The target is the response regulator protein GraR from Malaciobacter molluscorum.

Target sequence: MLEVNGLFLYLNQNIAEYKENTIELSKKEFQLLYSLLKSADKIVSRETLLEVLWSDVDFVDDNTLSVNMTRVRKRLEDLGISEVIETKRGQGYKIAVRW

Starting binder sequence: PSAEELERLYSPSADYRARFDDFELAFDRYLQLRRQGETPETLAERREIERYFDEPYAEAIAAAEELEALGRPDLAARVRRFAEVLRVFREEMR

Predicted starting complex, target first:
């Protein structure tokens, strides 16, 4: 389990919880959110996130990263957490702890 | 546009990656506007953002069809992967 300011990630269940609300995440969504939260308030590079998503059976590229990051933003919005993932052009992404 | 020009436009590069960064920023703005509620102003901006995705989507589909007709299904598949990203963004706007 990882916890950051009341947001809980349950590792083997791919579940995120905030203020008694829960939502299931896909494996890729969970991996991205987990990686960002472990480095909260710091930029995580595109290369690092592509490496986090890597799979022997799936091709993972910039398209894969963009699709799944977009979904992570939507999933956090569904939990009531808005405007916390920042795209840092040419660098990567940051999750800002402000919920 | 030639197959070579299309290949360059839809191949990994700093410019290609910057396009995704721009779409992601627009998507964030869409979510902000939706959260603000429905006023004439927020609806107008949301519609404009939707077009910002729909126009490149239509362009990519047309380019992929052109590449298929030119006997380049390998390049067409790459272009269709780009289009698929935009389709997903639009799906998540619902």
């Amino acid at each position: 389990m990882l916890e950051v300011n009341g947001l809980f990630l349950y590792l083997n269940q791919n579940i995120a919880e905030y203020k008694e609300n829960t939502i299931e995440l896909s494996k890729k969504e969970f991996q991205l959110l987990y990686s960002l939260l472990k480095s909260a308030d710091k930029i995580v590079s595109r290369e690092t996130l592509l490496e986090v998503l890597w799979s022997d059976v799936d091709f993972v590229d910039d398209n894969t990263l963009s699709v799944n990051m977009t979904r992570v933003r939507k999933r956090l919005e569904d939990l009531g957490i808005s405007e916390v993932i920042e795209t840092k052009r040419g660098q990567g992404y940051k999750i800002a702890v402000r919920w | 546009p030639s197959a070579e020009e299309l290949e360059r436009l839809y191949s990994p590069s700093a410019d290609y990656r910057a396009r995704f960064d721009d779409f992601e920023l627009a998507f964030d703005r869409y979510l902000q506007l939706r959260r603000q509620g429905e006023t004439p102003e927020t609806l107008a901006e949301r519609r404009e953002i939707e077009r910002y995705f729909d126009e490149p989507y239509a362009e990519a589909i047309a380019a992929a069809e052109e590449l298929e007709a030119l006997g380049r299904p390998d390049l067409a598949a790459r272009v269709r992967r780009f289009a698929e990203v935009l389709r997903v963004f639009r799906e998540e706007m619902r």

All structures and changes in binding described here were computed from modelled interfaces, and none was measured.

## Trial 1: D21→A

The binder mutation D21→A was predicted to be strongly deleterious. In the starting design, D21 on helix 2 formed a salt bridge with target R46, lay against target T87 and R89, and hydrogen-bonded to the backbone of target G90. The alanine variant could not be placed reliably, perhaps because a methyl group offers neither a charge nor a hydrogen-bond acceptor to this basic patch.

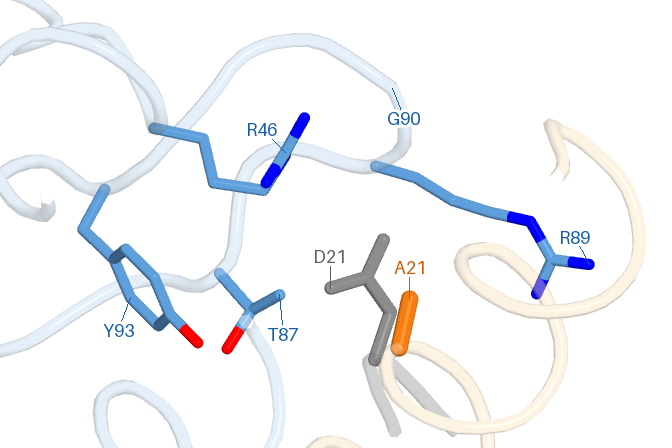
D21→A is shown with target R46, T87, R89, G90 and Y93, with the old side chain in gray, the new one in orange and target residues in blue. Dashes in these pictures mark polar contacts in a single prediction; a bond that most other predictions lack is treated as absent in the text.

## Trial 2: E24→A

A strongly deleterious effect was predicted for E24→A. This helix 2 glutamate had hydrogen-bonded to target S66, T70's neighbour on the same helical face, and to target T87 and Y93, both on strands. Alanine cannot accept hydrogen bonds from these hydroxyl groups, which may explain why no dependable complex emerged.

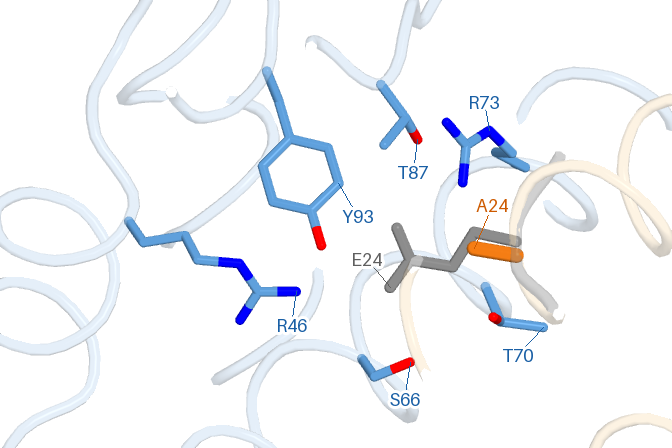
E24→A is shown on the earlier design's pose, with target R46, S66, T70, R73, T87 and Y93.

## Trial 3: E92→S

On binder helix 4, E92→S was predicted to be strongly deleterious. E92 had rested against target T70 and formed salt bridges with target R71 and R75. The variant's position on the target was uncertain, but a short, uncharged serine would be a poor partner for these arginines.

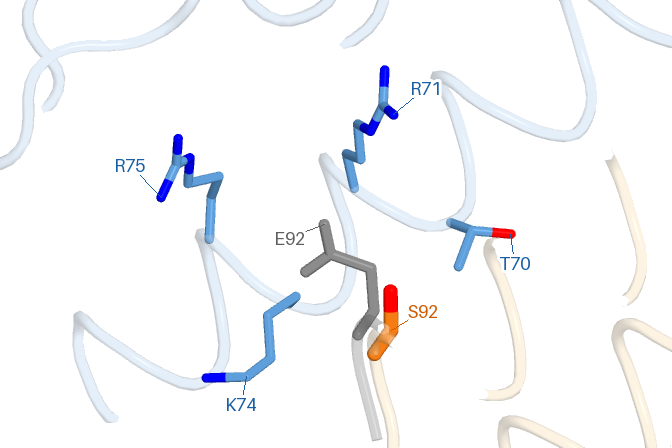
E92→S is shown with target T70, R71, K74 and R75.

## Trial 4: D22→L

D22→L was predicted to be deleterious, though less severely than the preceding mutations. D22, on binder helix 2, had formed a salt bridge with R89 in a target loop. Leucine put a hydrocarbon in place of the carboxylate, and no trustworthy binding mode was found. Loss of the charge pair was a plausible cause.

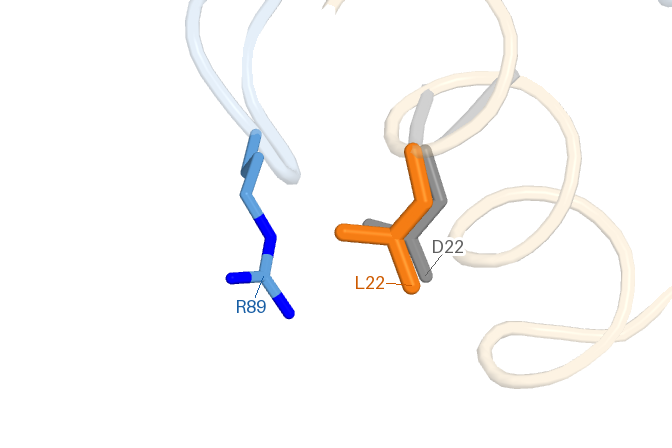
D22→L is shown with target R89.

## Trial 5: D21→N

Replacing the aspartate at binder position 21 with its amide, D21→N, was predicted to be strongly deleterious. Asparagine is nearly the same size and can still form hydrogen bonds, yet the variant had no reliable placement. This suggested that the negative charge mattered near target R46, R89 and the G90 backbone.

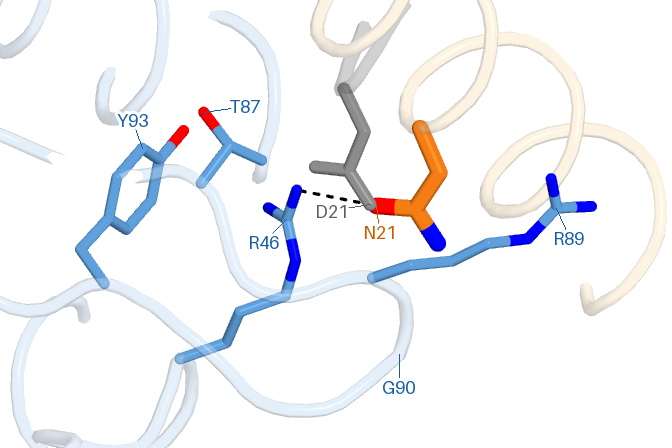
D21→N is shown with target R46, T87, R89, G90 and Y93.

## Trial 6: V85→I

The mutation V85→I was predicted to be strongly deleterious. V85, on binder helix 4, had sat against N63 and V67 of a target helix. Isoleucine keeps the branched, nonpolar character and adds just one carbon, so the site may have had little spare room. The modelled complex was too uncertain to confirm crowding.

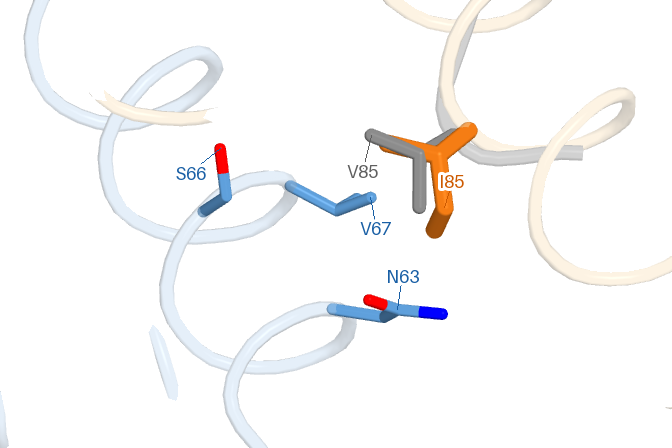
V85→I is shown with target N63, S66 and V67.

## Trial 7: Q32→D

For Q32→D, the predicted effect was strongly deleterious. Q32, on binder helix 2, had touched target E83. Aspartate shortened the side chain and introduced a negative charge where it could repel that glutamate. Either change might have contributed, as the variant gave no credible pose to inspect.

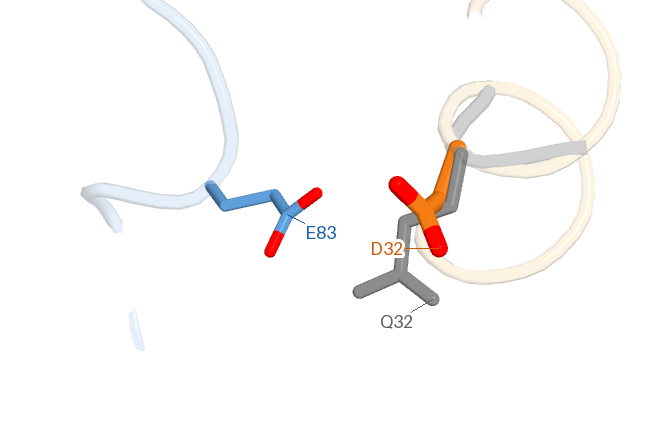
Q32→D is shown on the earlier design's pose, with target E83.

## Trial 8: V88→A

V88→A, on binder helix 4, was predicted to be strongly deleterious. The valine had made a hydrophobic contact with target V67, and the alanine variant could not be positioned with confidence. Removing the branch probably spoiled the fit between these nonpolar side chains.

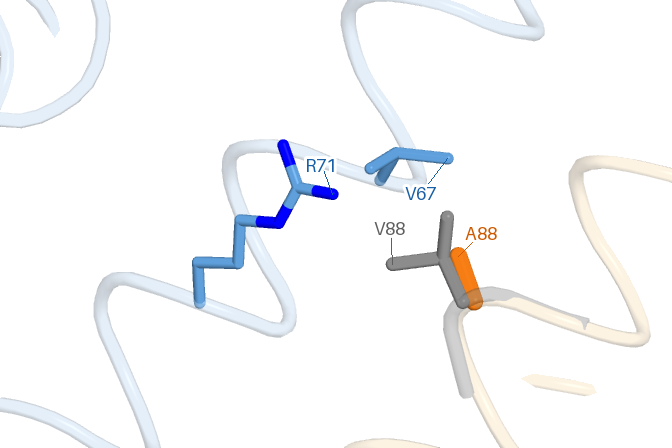
V88→A is shown with target V67 and R71.

## Trial 9: D21→Q

The mutation D21→Q was predicted to be strongly deleterious. Glutamine offered more reach than aspartate toward the target's R46, T87, R89 and G90, but no dependable complex resulted. Like alanine and asparagine it is uncharged, which strengthened the inference that this binder position needed an acid.

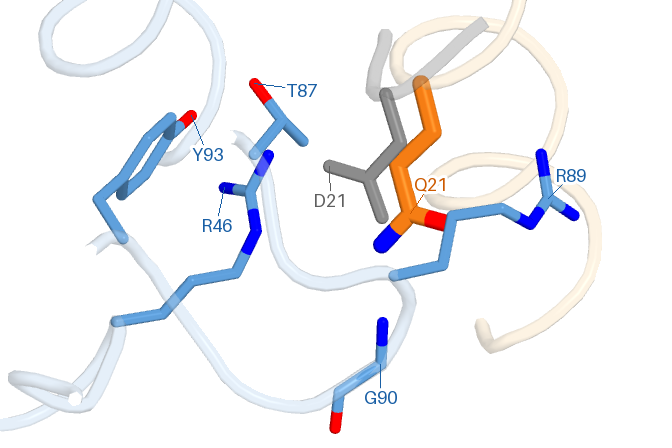
D21→Q is shown on the earlier design's pose, with target R46, T87, R89, G90 and Y93.

## Trial 10: F89→Y

A strongly deleterious effect was predicted for F89→Y. The ring of F89, on binder helix 4, had lain against target T70. Tyrosine adds a hydroxyl that needs both space and a hydrogen-bonding partner, and the site may not have provided them. The variant's binding mode was uncertain, and the starting design remained the running best.

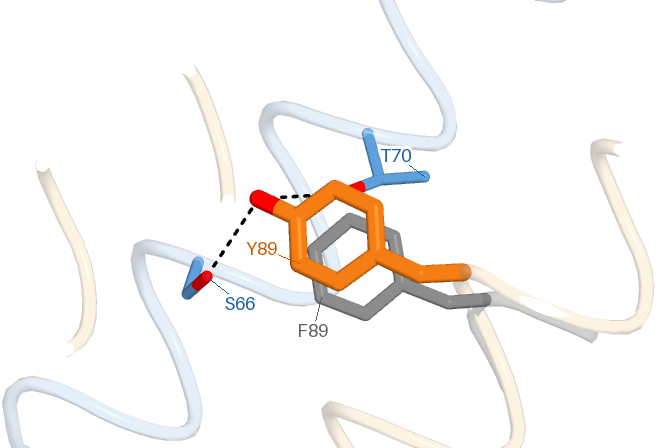
F89→Y is shown with target S66 and T70.

## Trial 11: L25→I

L25→I, on binder helix 2, was predicted to be strongly beneficial. Both the old leucine and the new isoleucine leaned against T87 on a target strand, so the contacts did not explain the gain. Isoleucine branches closer to the backbone and may have matched that surface more closely. The mutation was carried forward in the new running best.

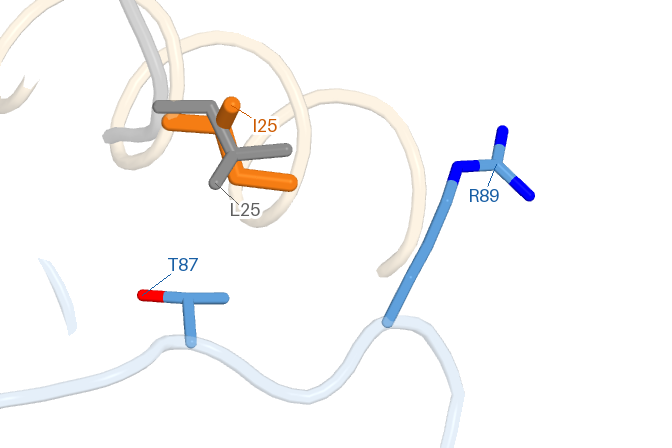
L25→I is shown with target T87 and R89.

## Trial 12: D21→E

Added to the design carrying I25, D21→E was predicted to be strongly beneficial. Glutamate kept the contacts with target T87 and R89 and the hydrogen bond to the G90 backbone, but gave up the salt bridge with target R46. Elsewhere, binder R17 gained a salt bridge with target E47, binder I25 reached target R89, and binder R81 came against target N63.

The longer side chain may have let the binder settle differently while keeping a carboxylate beside the target loop. Since the similarly sized glutamine had been predicted to be deleterious, albeit in the L25 background, charge appeared to matter more than a direct pairing with R46. E21 joined I25 in the running best.

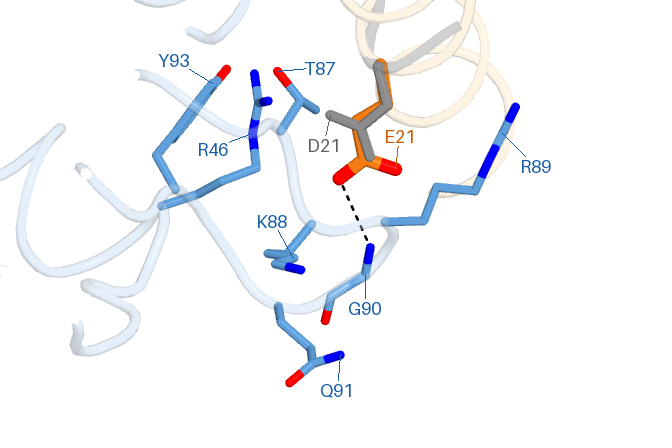
D21→E is shown with target R46, T87, K88, R89, G90, Q91 and Y93.

## Trial 13: V88→L

Relative to the new running best, V88→L was predicted to be strongly deleterious. Leucine still touched target V67, and binder E92 gained a salt bridge and a backbone hydrogen bond with target K74. However, binder Y16 and R81 no longer lay against target N63, and binder F27 parted from target R73. The larger side chain may have shifted the binder. Together with the alanine result, this suggested that valine was the size the site suited.

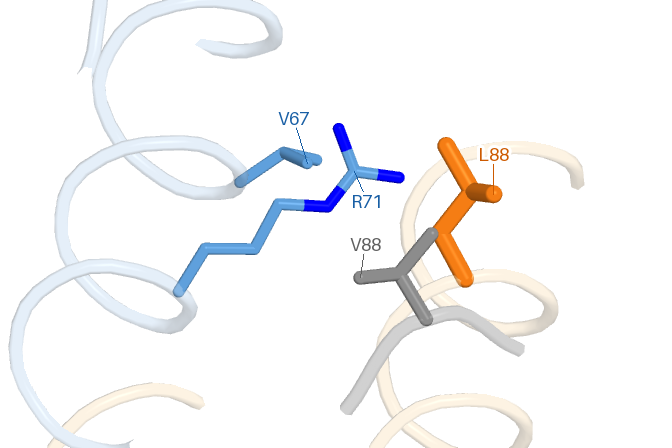
V88→L is shown with target V67 and R71.

## Trial 14: F89→H

F89→H was predicted to be strongly deleterious. Histidine stayed against target T70 and added a hydrogen bond to it. At the same time, binder R87 came near the like-charged target R71, and packing was lost between binder Y16 and R81 and target N63, and between binder E24 and target T87. As with tyrosine, a more polar ring seemed to fit less well than phenylalanine.

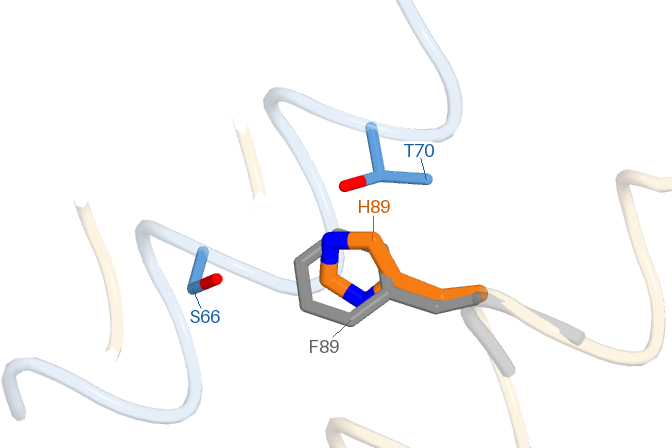
F89→H is shown with target S66 and T70.

## Trial 15: L31→M

The helix 2 mutation L31→M was predicted to be deleterious. Leucine had only grazed target E77, whereas methionine lay against target K74, and binder R34 was no longer close to the positive charge of that lysine. Both changes looked favorable, so the contacts did not account for the outcome.

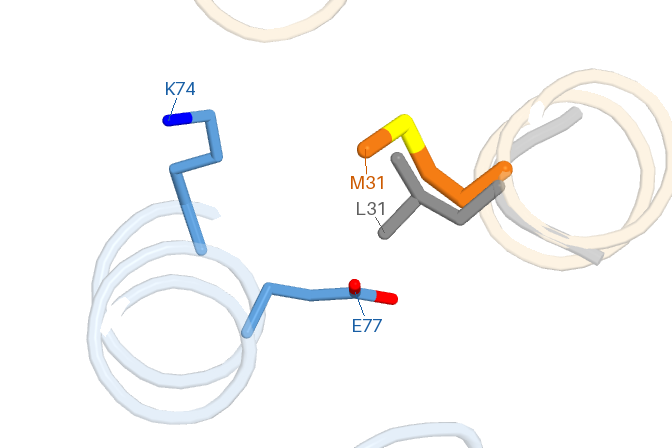
L31→M is shown with target K74 and E77.

## Trial 16: F20→W

For F20→W, on binder helix 2, the prediction was strongly deleterious. Phenylalanine had covered target D62, N63 and S66. Tryptophan stayed against N63 and S66 and hydrogen-bonded to N63, but lost D62. Binder L31 gained contact with target E77, while binder Y16, R17 and F27 lost their packing against target N63, D62 and R73, respectively. The bulkier ring probably disturbed the seating of the helix.

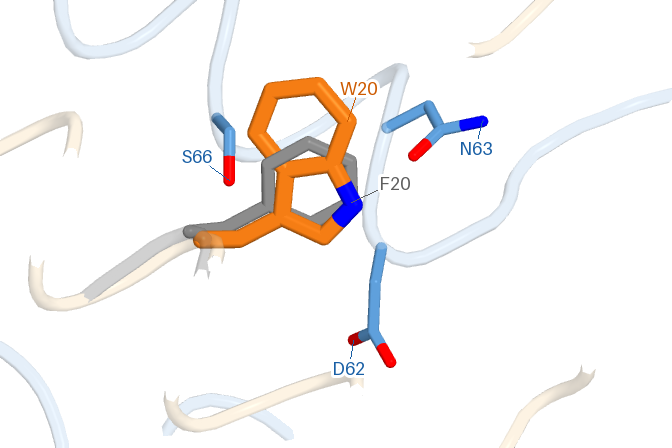
F20→W is shown with target D62, N63 and S66.

## The final design and the target's preferences

The best design overall was that of trial 12, carrying L25→I and D21→E. Its interface was modelled with confidence, and it was predicted to bind far better than the starting design.

Final binder sequence: PSAEELERLYSPSADYRARFEDFEIAFDRYLQLRRQGETPETLAERREIERYFDEPYAEAIAAAEELEALGRPDLAARVRRFAEVLRVFREEMR

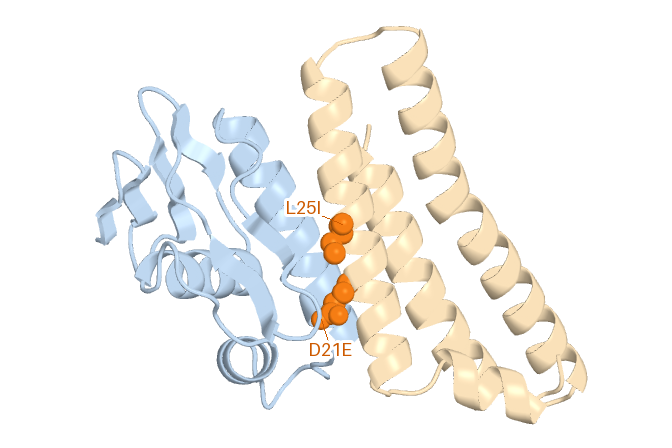
The whole final complex is shown with the target in pale blue, the binder in pale orange and the side chains that differ from the start as orange spheres.

The predictions favored acidic side chains at binder positions 21, 22, 24 and 92. Position 21 did best with glutamate, against the backbone of target G90, and D22 paired with target R89. In the final model, E24 hydrogen-bonded to target S66, T87 and Y93 and formed a salt bridge with target R46, while E92 paired with target R75. Every uncharged replacement tried at these positions was predicted to be deleterious.

The nonpolar contacts appeared to depend on close fit. The predictions favored isoleucine at binder position 25 against target T87 and R89, and valine at 85 and 88 against target V67. They also favored phenylalanine at 20 and 89, over target D62, N63 and S66 and over target T70, respectively. At the edge of the interface, L31 was preferred to methionine and Q32 to aspartate.

The predictions argued against removing the carboxylates, resizing the valines, making the phenylalanines larger or more polar, and placing an acid beside target E83. A new hydrogen bond or salt bridge was not enough to improve predicted binding when packing elsewhere was lost, most consistently around target N63.